# Reading mutations in a minibinder against an SRPBCC family protein

The surface this binder covers is a largely nonpolar, helical patch near the C-terminus of an SRPBCC family protein from Actinomycetota. The binder is a helical protein of 75 residues.

Target sequence: MTRQEASSVVDLPVEHVYARLSAVEEWPRFLTGVRTVRRTSFERFVFTVTGGVDGPGRTRDVEVAVGHHPKEHRIAWHALAGPAFDGELRMAEAGPGHTRVALTLVAEPAGFLAGVSEMVGATSPAAVLDVQRLEELLTTPAG

Starting binder: SNNVDFKALMKKYPEVAEVVSALKKGASKKEVKKIMKKELKKDMKERGVTKEEFDLILKMFLGQFDEIKYLAQNQ

This is the structural model for those sequences.
């Protein structure tokens, strides 16, 4: 299991960022490989995940428990069954009106991409791209 | 960046063996890029690596090419 982390600073107050990221059904807009999210109960969702290739990729449904920790400005999730699909969003004040958003993904990295990622000393490209999309989403008006 | 153990890496990820061998033999950036594209295309088909992931990791590696090659040749 490998922890893959990326972060960015956004020009928004931490409570604003937390409120925006608490809408789990919007996560397909930034998480790589997540096509849709449906709520099934208070803390449970079904994520439809793809292999990430454009067009008809492999898809599977993953039941996910999502924990909201508003006092810590933290949101964590894990797959209830099947292959690991775990992660965490942490938000911390990074100066007045600024928030550091950190994404952690827990996965079993494999293949060429994983090996090359270690050569460059970088976190997973997926985590980097997710944070970039998340930053773009947060800086775009919700309308 | 100075923490890469290429022998251990190849054991864990056999898919990088051709790239590491080419680096140790002094292959050019162009030659190594060709191997990387071949292997990344396999990852796209077999593991669902996205085009965006493909492009990002390739850019990152090529941007550090000389350093990575130096490290591979000095192990």
């Amino acid at each position: 299991m490998t922890r893959q982390e990326a972060s960015s600073v956004v020009d928004l107050p931490v409570e604003h960022v937390y409120a925006r990221l608490s809408a789990v059904e919007e996560w397909p807009r930034f998480l790589t490989g997540v096509r849709t999210v449906r709520r099934t109960s208070f803390e449970r969702f079904v994520f439809t995940v793809t292999g990430g290739v454009d067009g008809p990729g492999r898809t599977r449904d993953v039941e996910v428990a999502v924990g909201h920790h508003p006092k810590e400005h933290r949101i964590a999730w894990h797959a209830l069954a099947g292959p690991a699909f775990d992660g965490e969003l942490r938000m911390a004040e990074a100066g007045p009106g600024h928030t550091r958003v950190a994404l952690t993904l827990v996965a079993e990295p494999a293949g060429f991409l994983a090996g090359v990622s270690e050569m460059v000393g970088a976190t997973s490209p997926a985590a980097v791209l997710d944070v970039q999309r998340l930053e773009e989403l947060l800086t775009t008006p919700a309308g | 960046s100075n923490n890469v153990d290429f022998k251990a890496l190849m054991k864990k990820y056999p898919e990088v063996a051709e790239v590491v061998s080419a680096l140790k033999k002094g292959a050019s950036k162009k030659e190594v890029k060709k191997i990387m594209k071949k292997e990344l295309k396999k990852d796209m088909k077999e593991r669902g690596v996205t085009k965006e992931e493909f492009d990002l990791i390739l850019k990152m590696f090529l941007g550090q090419f000389d350093e990575i090659k130096y490290l591979a040749q000095n192990q």

All structures and binding effects here are computed rather than measured, and they may be mistaken. Each design mutates the baseline, the best binder so far, and is compared with it.

## Design 1: Glu15Leu

What happens when binder Glu15, in helix 2, becomes leucine?

Prediction: The design ranks far lower. Glu15 lies against target Gly111 and Phe112, whereas the mutant cannot be placed reliably on the target. Leucine seems a natural partner for an aromatic ring, so these contacts do not explain the loss.

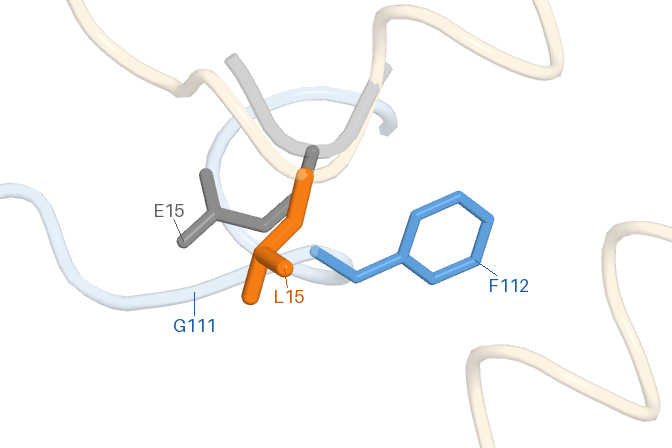
Glu15Leu beside target Gly111 and Phe112, with the old side chain gray, the new one orange and target residues blue. These views use one predicted model apiece and draw its polar contacts as dashes; some don't hold up in repeat predictions, and the text doesn't count them.

## Design 2: Glu15Tyr, Val16Phe, Val19Tyr and Val49His

How does the binder fare with three aromatic rings in helix 2 and a histidine in a loop?

Prediction: It scores far below the baseline, with no dependable binding geometry. The original helix 2 residues all touch target Phe112, and Val49 touches target Leu113. Crowding around Phe112 is plausible, but no single mutation can be blamed.

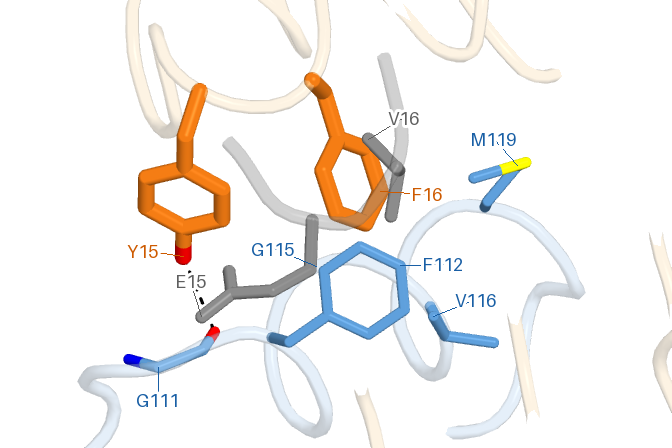
Val16Phe and Glu15Tyr with target Gly111, Phe112, Gly115, Val116 and Met119.

## Design 3: Leu40Val

What does shortening binder Leu40, in helix 3, do?

Prediction: The ranking is essentially unchanged. Leucine touches target Phe112 and Leu113, while valine reaches only Phe112. Binder Glu53 also leaves Leu113, and binder Asp43 gains target Gly111. A smaller nonpolar residue appears adequate, but the baseline keeps leucine.

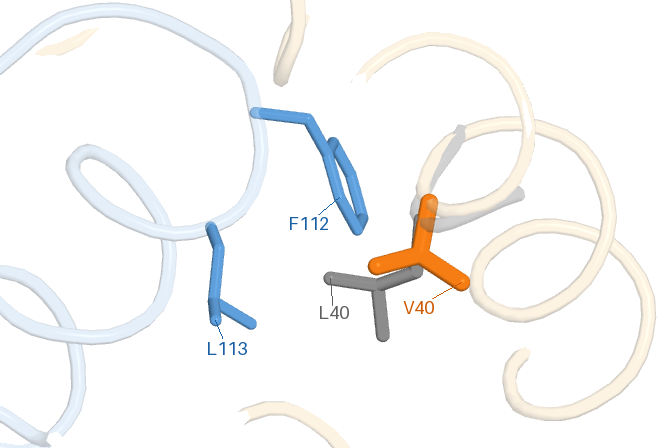
Leu40Val next to target Phe112 and Leu113.

## Design 4: Thr50Ile, Leu56Phe, Met60Tyr and Phe61Lys

What follows from one loop mutation and three in helix 4?

Prediction: Predicted affinity falls sharply, and the binder's placement becomes uncertain. Originally, Thr50 grazes target Thr32, Leu56 meets target Pro125, Val128 and Leu129, and Met60 meets target Ala122. Phe61 covers target Val116, Met119 and Val120. Burying a charged lysine there could be costly, though that mutation is not tested alone.

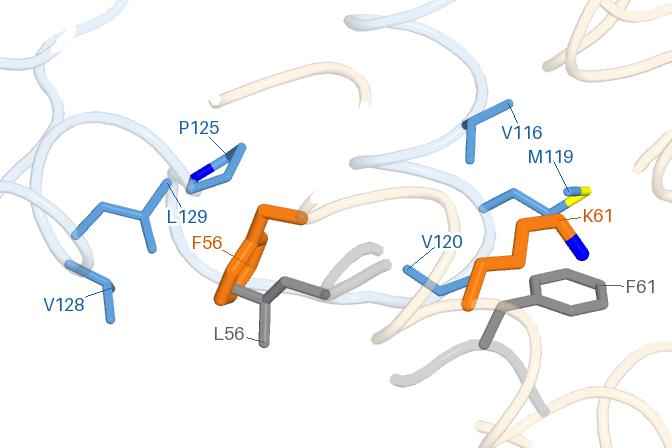
Phe61Lys and Leu56Phe with target Val116, Met119, Val120, Pro125, Val128 and Leu129.

## Design 5: Glu52Asp, Leu56Phe, Phe61Leu and Ile68Leu

How do these four mutations along helix 4 compare with the baseline?

Prediction: The design ranks higher and becomes the baseline. The binder shifts, and Asp52 gives up the glutamate's contact with target Leu129. Phe56 keeps target Val128 and trades Pro125 and Leu129 for Gln132. Leu61 keeps target Val116 and trades Met119 and Val120 for Leu113, while Leu68 adds target Val120 to its Met119 contact.

Elsewhere, binder Tyr13 gains target Pro109 and binder Leu40 leaves target Phe112. Redistributing nonpolar bulk may seat the helix better, but the credit belongs to the set.

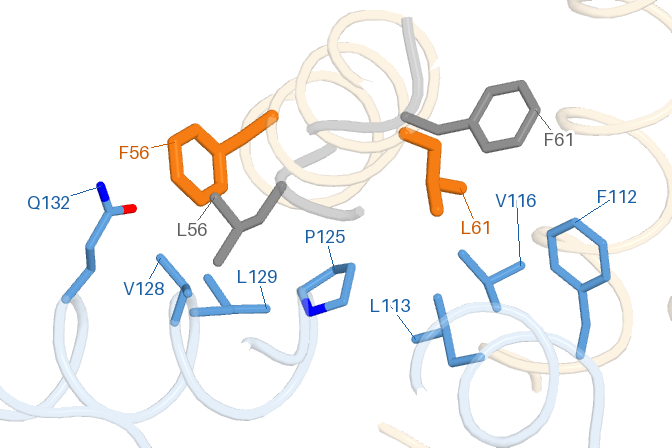
Phe61Leu and Leu56Phe near target Leu113, Val116, Val128 and Gln132, with the old binder laid onto the new pose.

## Design 6: Leu68Val

What is the effect of valine at binder position 68, in helix 4?

Prediction: The mutation is expected to reduce affinity greatly. Leucine spans target Met119 and Val120, but valine reaches only Met119. The binder moves, losing contacts it had just acquired, including Tyr13 with target Pro109. Leucine's reach probably helps hold the new arrangement.

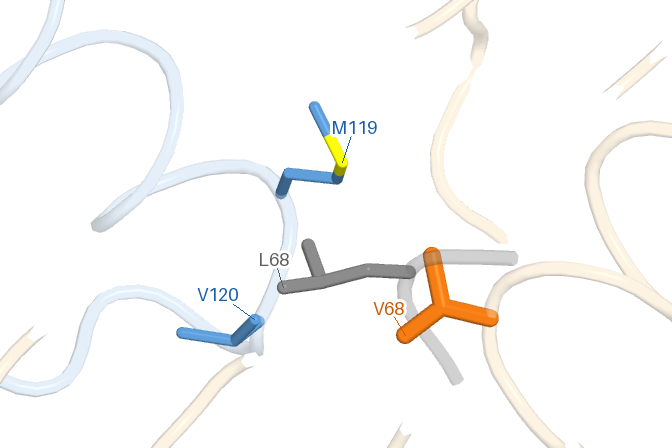
Leu68Val beside target Met119 and Val120.

## Design 7: Asn2Asp

Does a negative charge in the binder's N-terminal loop matter?

Prediction: The design ranks level with the baseline, which keeps Asn2. Neither side chain makes lasting contact with the target, so the charge presumably has little to act on.

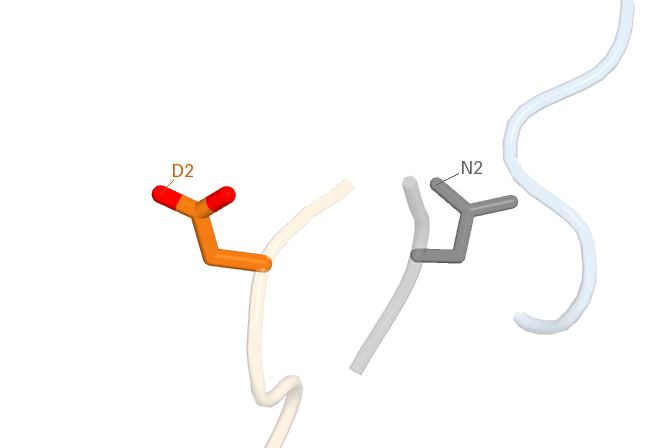
Asn2Asp, with the old binder laid onto the new pose and no target residue near enough to draw.

## Design 8: Lys12Arg

What if binder Lys12, in helix 1, becomes arginine?

Prediction: Predicted affinity holds about steady. Lysine brushes target Pro109 and Glu118, and arginine brushes target Glu108 and Pro109. Both offer a positive charge near an acidic residue, which may make them interchangeable. Lysine stays.

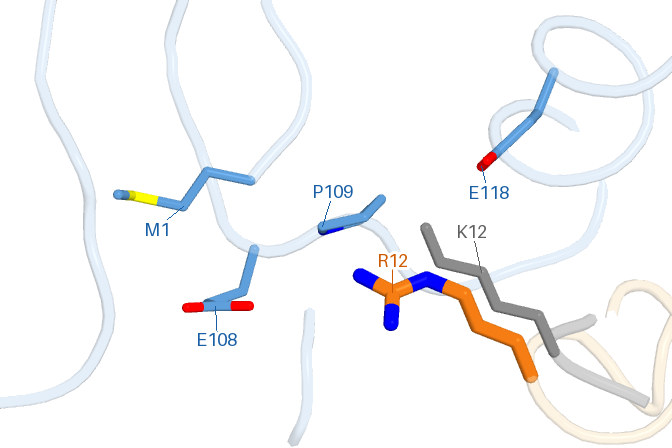
Lys12Arg with target Glu108, Pro109 and Glu118.

## Design 9: Glu39Lys, Phe56Leu, Met60Gln and Leu61Phe

What comes of restoring the original residues at binder positions 56 and 61, reversing the charge at 39 and making 60 polar?

Prediction: The design scores well below the baseline. Lys39 still touches target Phe112, but Gln60 only skims target Val120 and Ala122, where methionine rested on Pro125 and Val128. Leu56 trades target Gln132 for Pro125, and Phe61 leaves target Leu113 for Met119 and Val120.

The binder shifts, and its Gly48 backbone loses a hydrogen bond to target Arg133. Poorer seating of helix 4 is a likely cause, though the mutations cannot be separated.

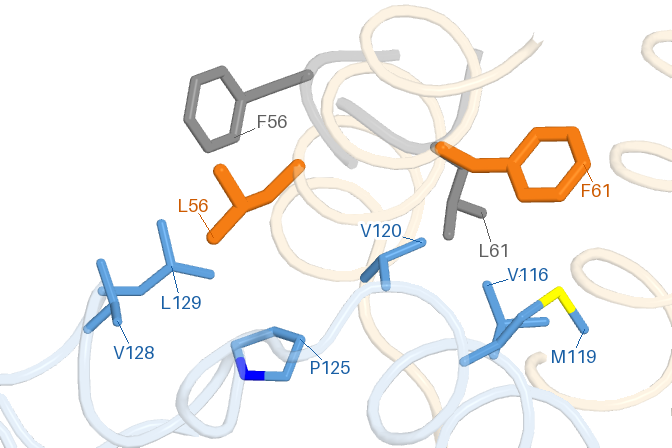
Leu61Phe and Phe56Leu near target Val116, Met119, Val120, Pro125 and Val128, with the old binder laid onto the new pose.

## Design 10: Tyr13Glu

How does glutamate compare with binder Tyr13, in the loop after helix 1?

Prediction: Predicted affinity falls steeply. Tyrosine lies across target Pro109, Ala114, Gly115 and Glu118, and hydrogen-bonds to Glu118. Glutamate touches only target Gly111, bonding to its backbone. That bond apparently cannot replace a broad ring over small residues, and the charge may sit poorly near Glu118.

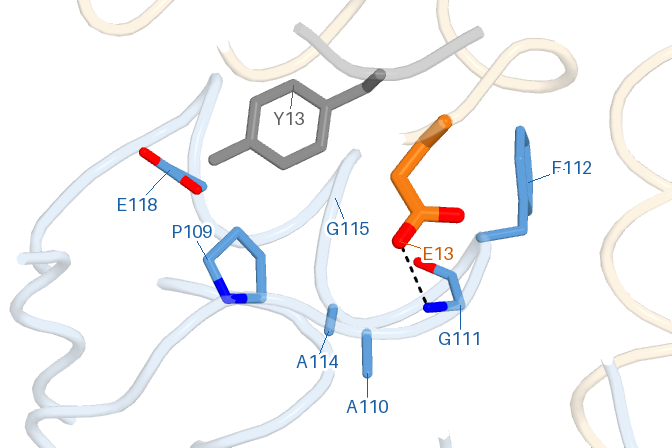
Tyr13Glu with target Pro109, Gly111, Ala114, Gly115 and Glu118.

## Design 11: Leu61Tyr

What does tyrosine do at binder position 61, in the middle of helix 4?

Prediction: The design ranks much lower. Tyrosine keeps leucine's contacts with target Leu113 and Val116, adds Val120 and Pro125, and hydrogen-bonds to Ser117 and the Leu113 backbone. These gains do not explain the result. The bulky ring may disturb other packing, since binder Ile57 loses target Leu113 and binder Tyr13 loses target Pro109.

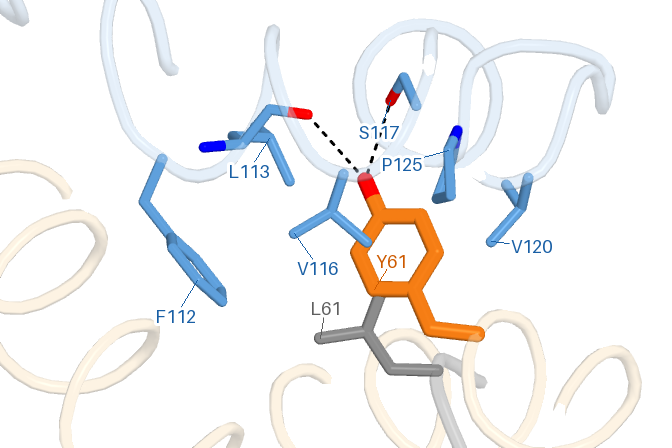
Leu61Tyr among target Leu113, Val116, Ser117, Val120 and Pro125.

## Design 12: Ile57Met

What happens when binder Ile57, in helix 4, becomes methionine?

Prediction: The mutation is expected to enhance affinity, and it joins the baseline. Methionine keeps target Pro125 and Leu129 but lets go of Leu113, as does binder Met44, while binder Leu61 gains Pro125. The contacts alone show no clear advantage. An unbranched, flexible side chain may let the helix settle more comfortably.

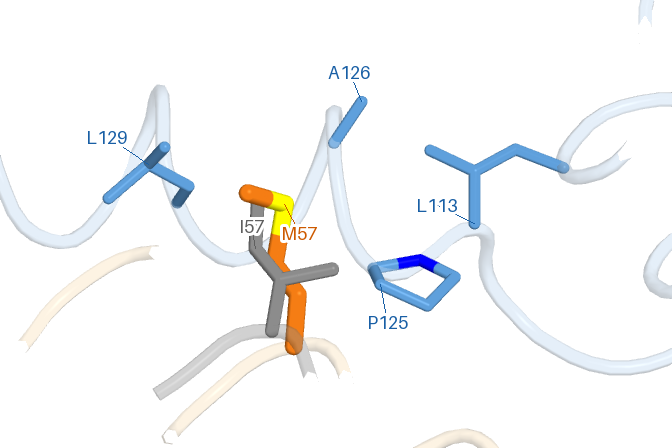
Ile57Met with target Leu113, Pro125, Ala126 and Leu129.

## Design 13: Met36Ala

What is the result of trimming binder Met36, in helix 3, to alanine?

Prediction: The design scores far below the baseline. Both residues touch target Phe112, but with alanine the binder shifts, separating binder Tyr13 from target Pro109 and binder Val20 from target Met119. Methionine's bulk may support the packing around Phe112 or the binder's own core.

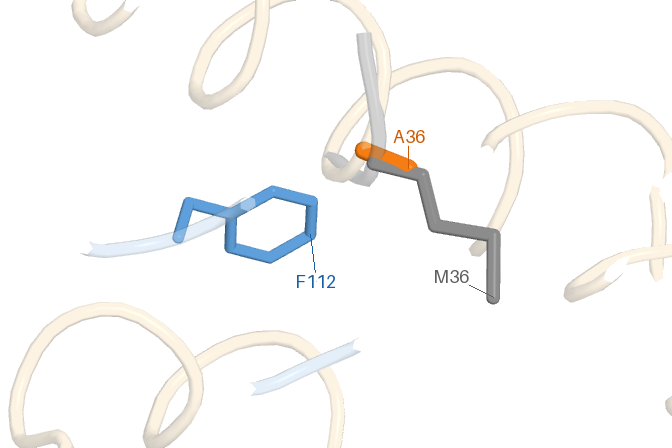
Met36Ala beside target Phe112, with the old binder laid onto the new pose.

## Design 14: Gln64Trp

How does tryptophan fare in place of binder Gln64, in helix 4?

Prediction: Predicted affinity rises, making this the baseline. Glutamine touches only target Val120, while tryptophan also reaches Val116, Ser117, Ala122 and Pro125. Its broad ring probably buries a mostly nonpolar surface that glutamine leaves open, outweighing binder Val16's lost contact with target Phe112.

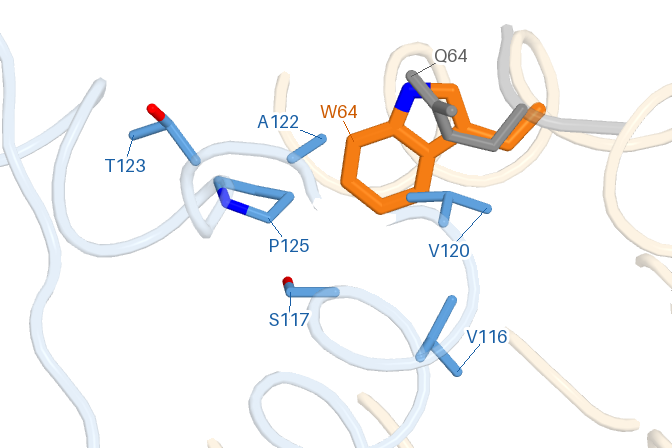
Gln64Trp with target Val116, Ser117, Val120, Ala122 and Pro125.

## Design 15: Val4Ile

Does lengthening binder Val4, in the N-terminal loop, make a difference?

Prediction: The two binders rank about equally, and valine stays. Either side chain only grazes target Met119, so the extra carbon probably buries little.

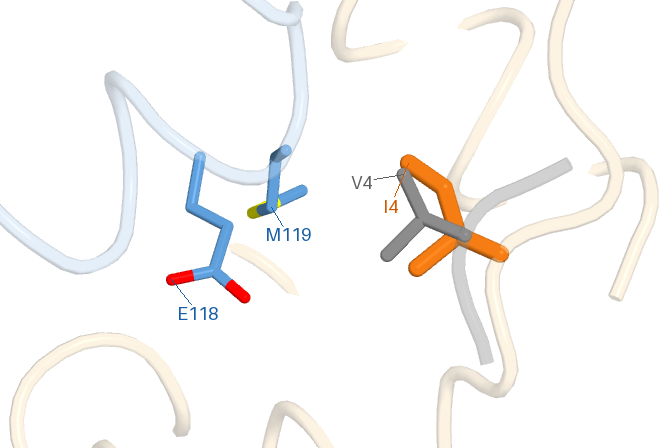
Val4Ile near target Glu118 and Met119.

## Design 16: Leu40Phe

What does an aromatic ring do at binder position 40, in helix 3?

Prediction: It is expected to reduce affinity substantially. Leucine rests on target Leu113, whereas phenylalanine makes only glancing contact with target Phe112. The binder shifts, and its Lys12, Tyr13 and Val20 lose target Pro109, Ala110 and Met119, respectively. Since valine was tolerated in an earlier baseline, the ring may simply be too large.

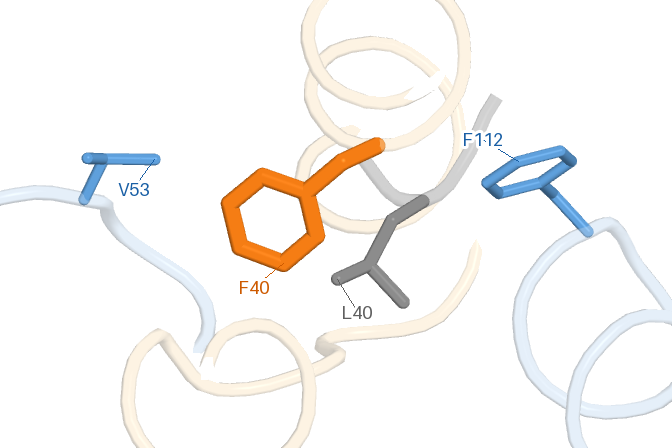
Leu40Phe with target Val53 and Phe112, with the old binder laid onto the new pose.

## Design 17: Val16Leu

What if binder Val16, in helix 2, becomes leucine?

Prediction: Predicted affinity hardly moves, and the baseline keeps valine. Leucine adds target Phe112 and Val116 to valine's contact with Gly115. Binder Leu71 gains target Met119, while binder Trp64 loses target Ser117. The added contacts bring no evident benefit.

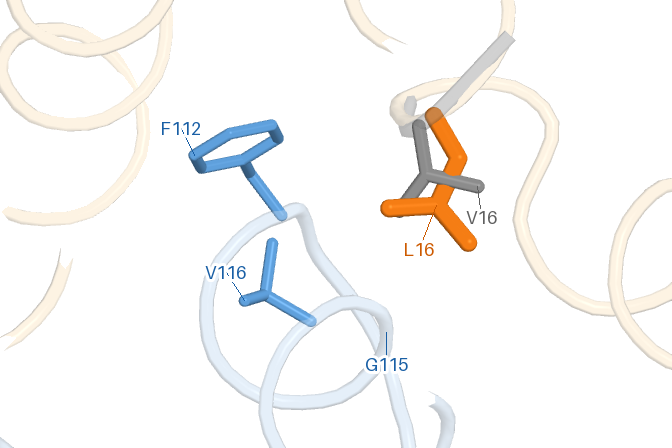
Val16Leu beside target Phe112, Gly115 and Val116.

## What this target wants from a binder

The best binder is design 14, which carries Glu52Asp, Leu56Phe, Ile57Met, Phe61Leu, Gln64Trp and Ile68Leu, all in helix 4. It ranks far higher than the starting binder, and its interface is modelled with confidence.

Final binder: SNNVDFKALMKKYPEVAEVVSALKKGASKKEVKKIMKKELKKDMKERGVTKDEFDFMLKMLLGWFDELKYLAQNQ

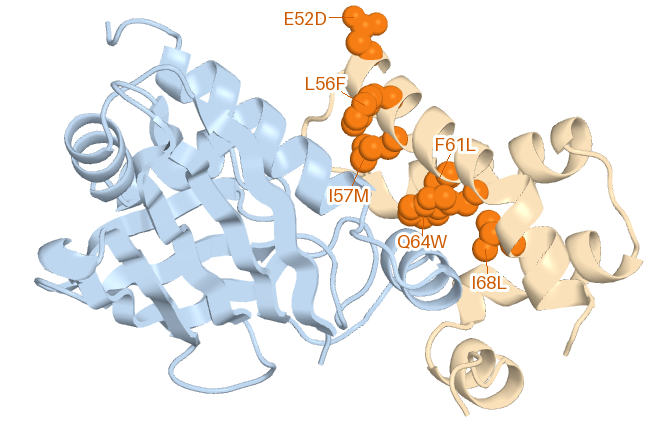
The final complex, with the target pale blue, the binder pale orange and side chains that differ from the start as orange spheres.

The predictions favor a nonpolar face on helix 4, sized position by position. Binder Trp64 spreads between target Val116 and Pro125, flexible Met57 meets Pro125 and Leu129, and Leu68 reaches Met119 and Val120. Compact Leu61 fits against target Phe112, Leu113 and Val116. Binder Phe56 and Met60 cover target Val128, although neither is tested alone.

Elsewhere, the predictions favor binder Tyr13 over the target's small residues near Gly115, with a hydrogen bond to Glu118. Around target Phe112 and Leu113, they favor Glu15, a long Met36 and a modest aliphatic residue at binder position 40. Conservative mutations at binder positions 2, 4, 12 and 16 make little difference.

They argue against shortening binder positions 36 or 68, and against leucine at 15, glutamate at 13, phenylalanine at 40 and tyrosine at 61. Extra contacts alone do not raise predicted affinity, and added bulk seems to help only where the surface has room for it.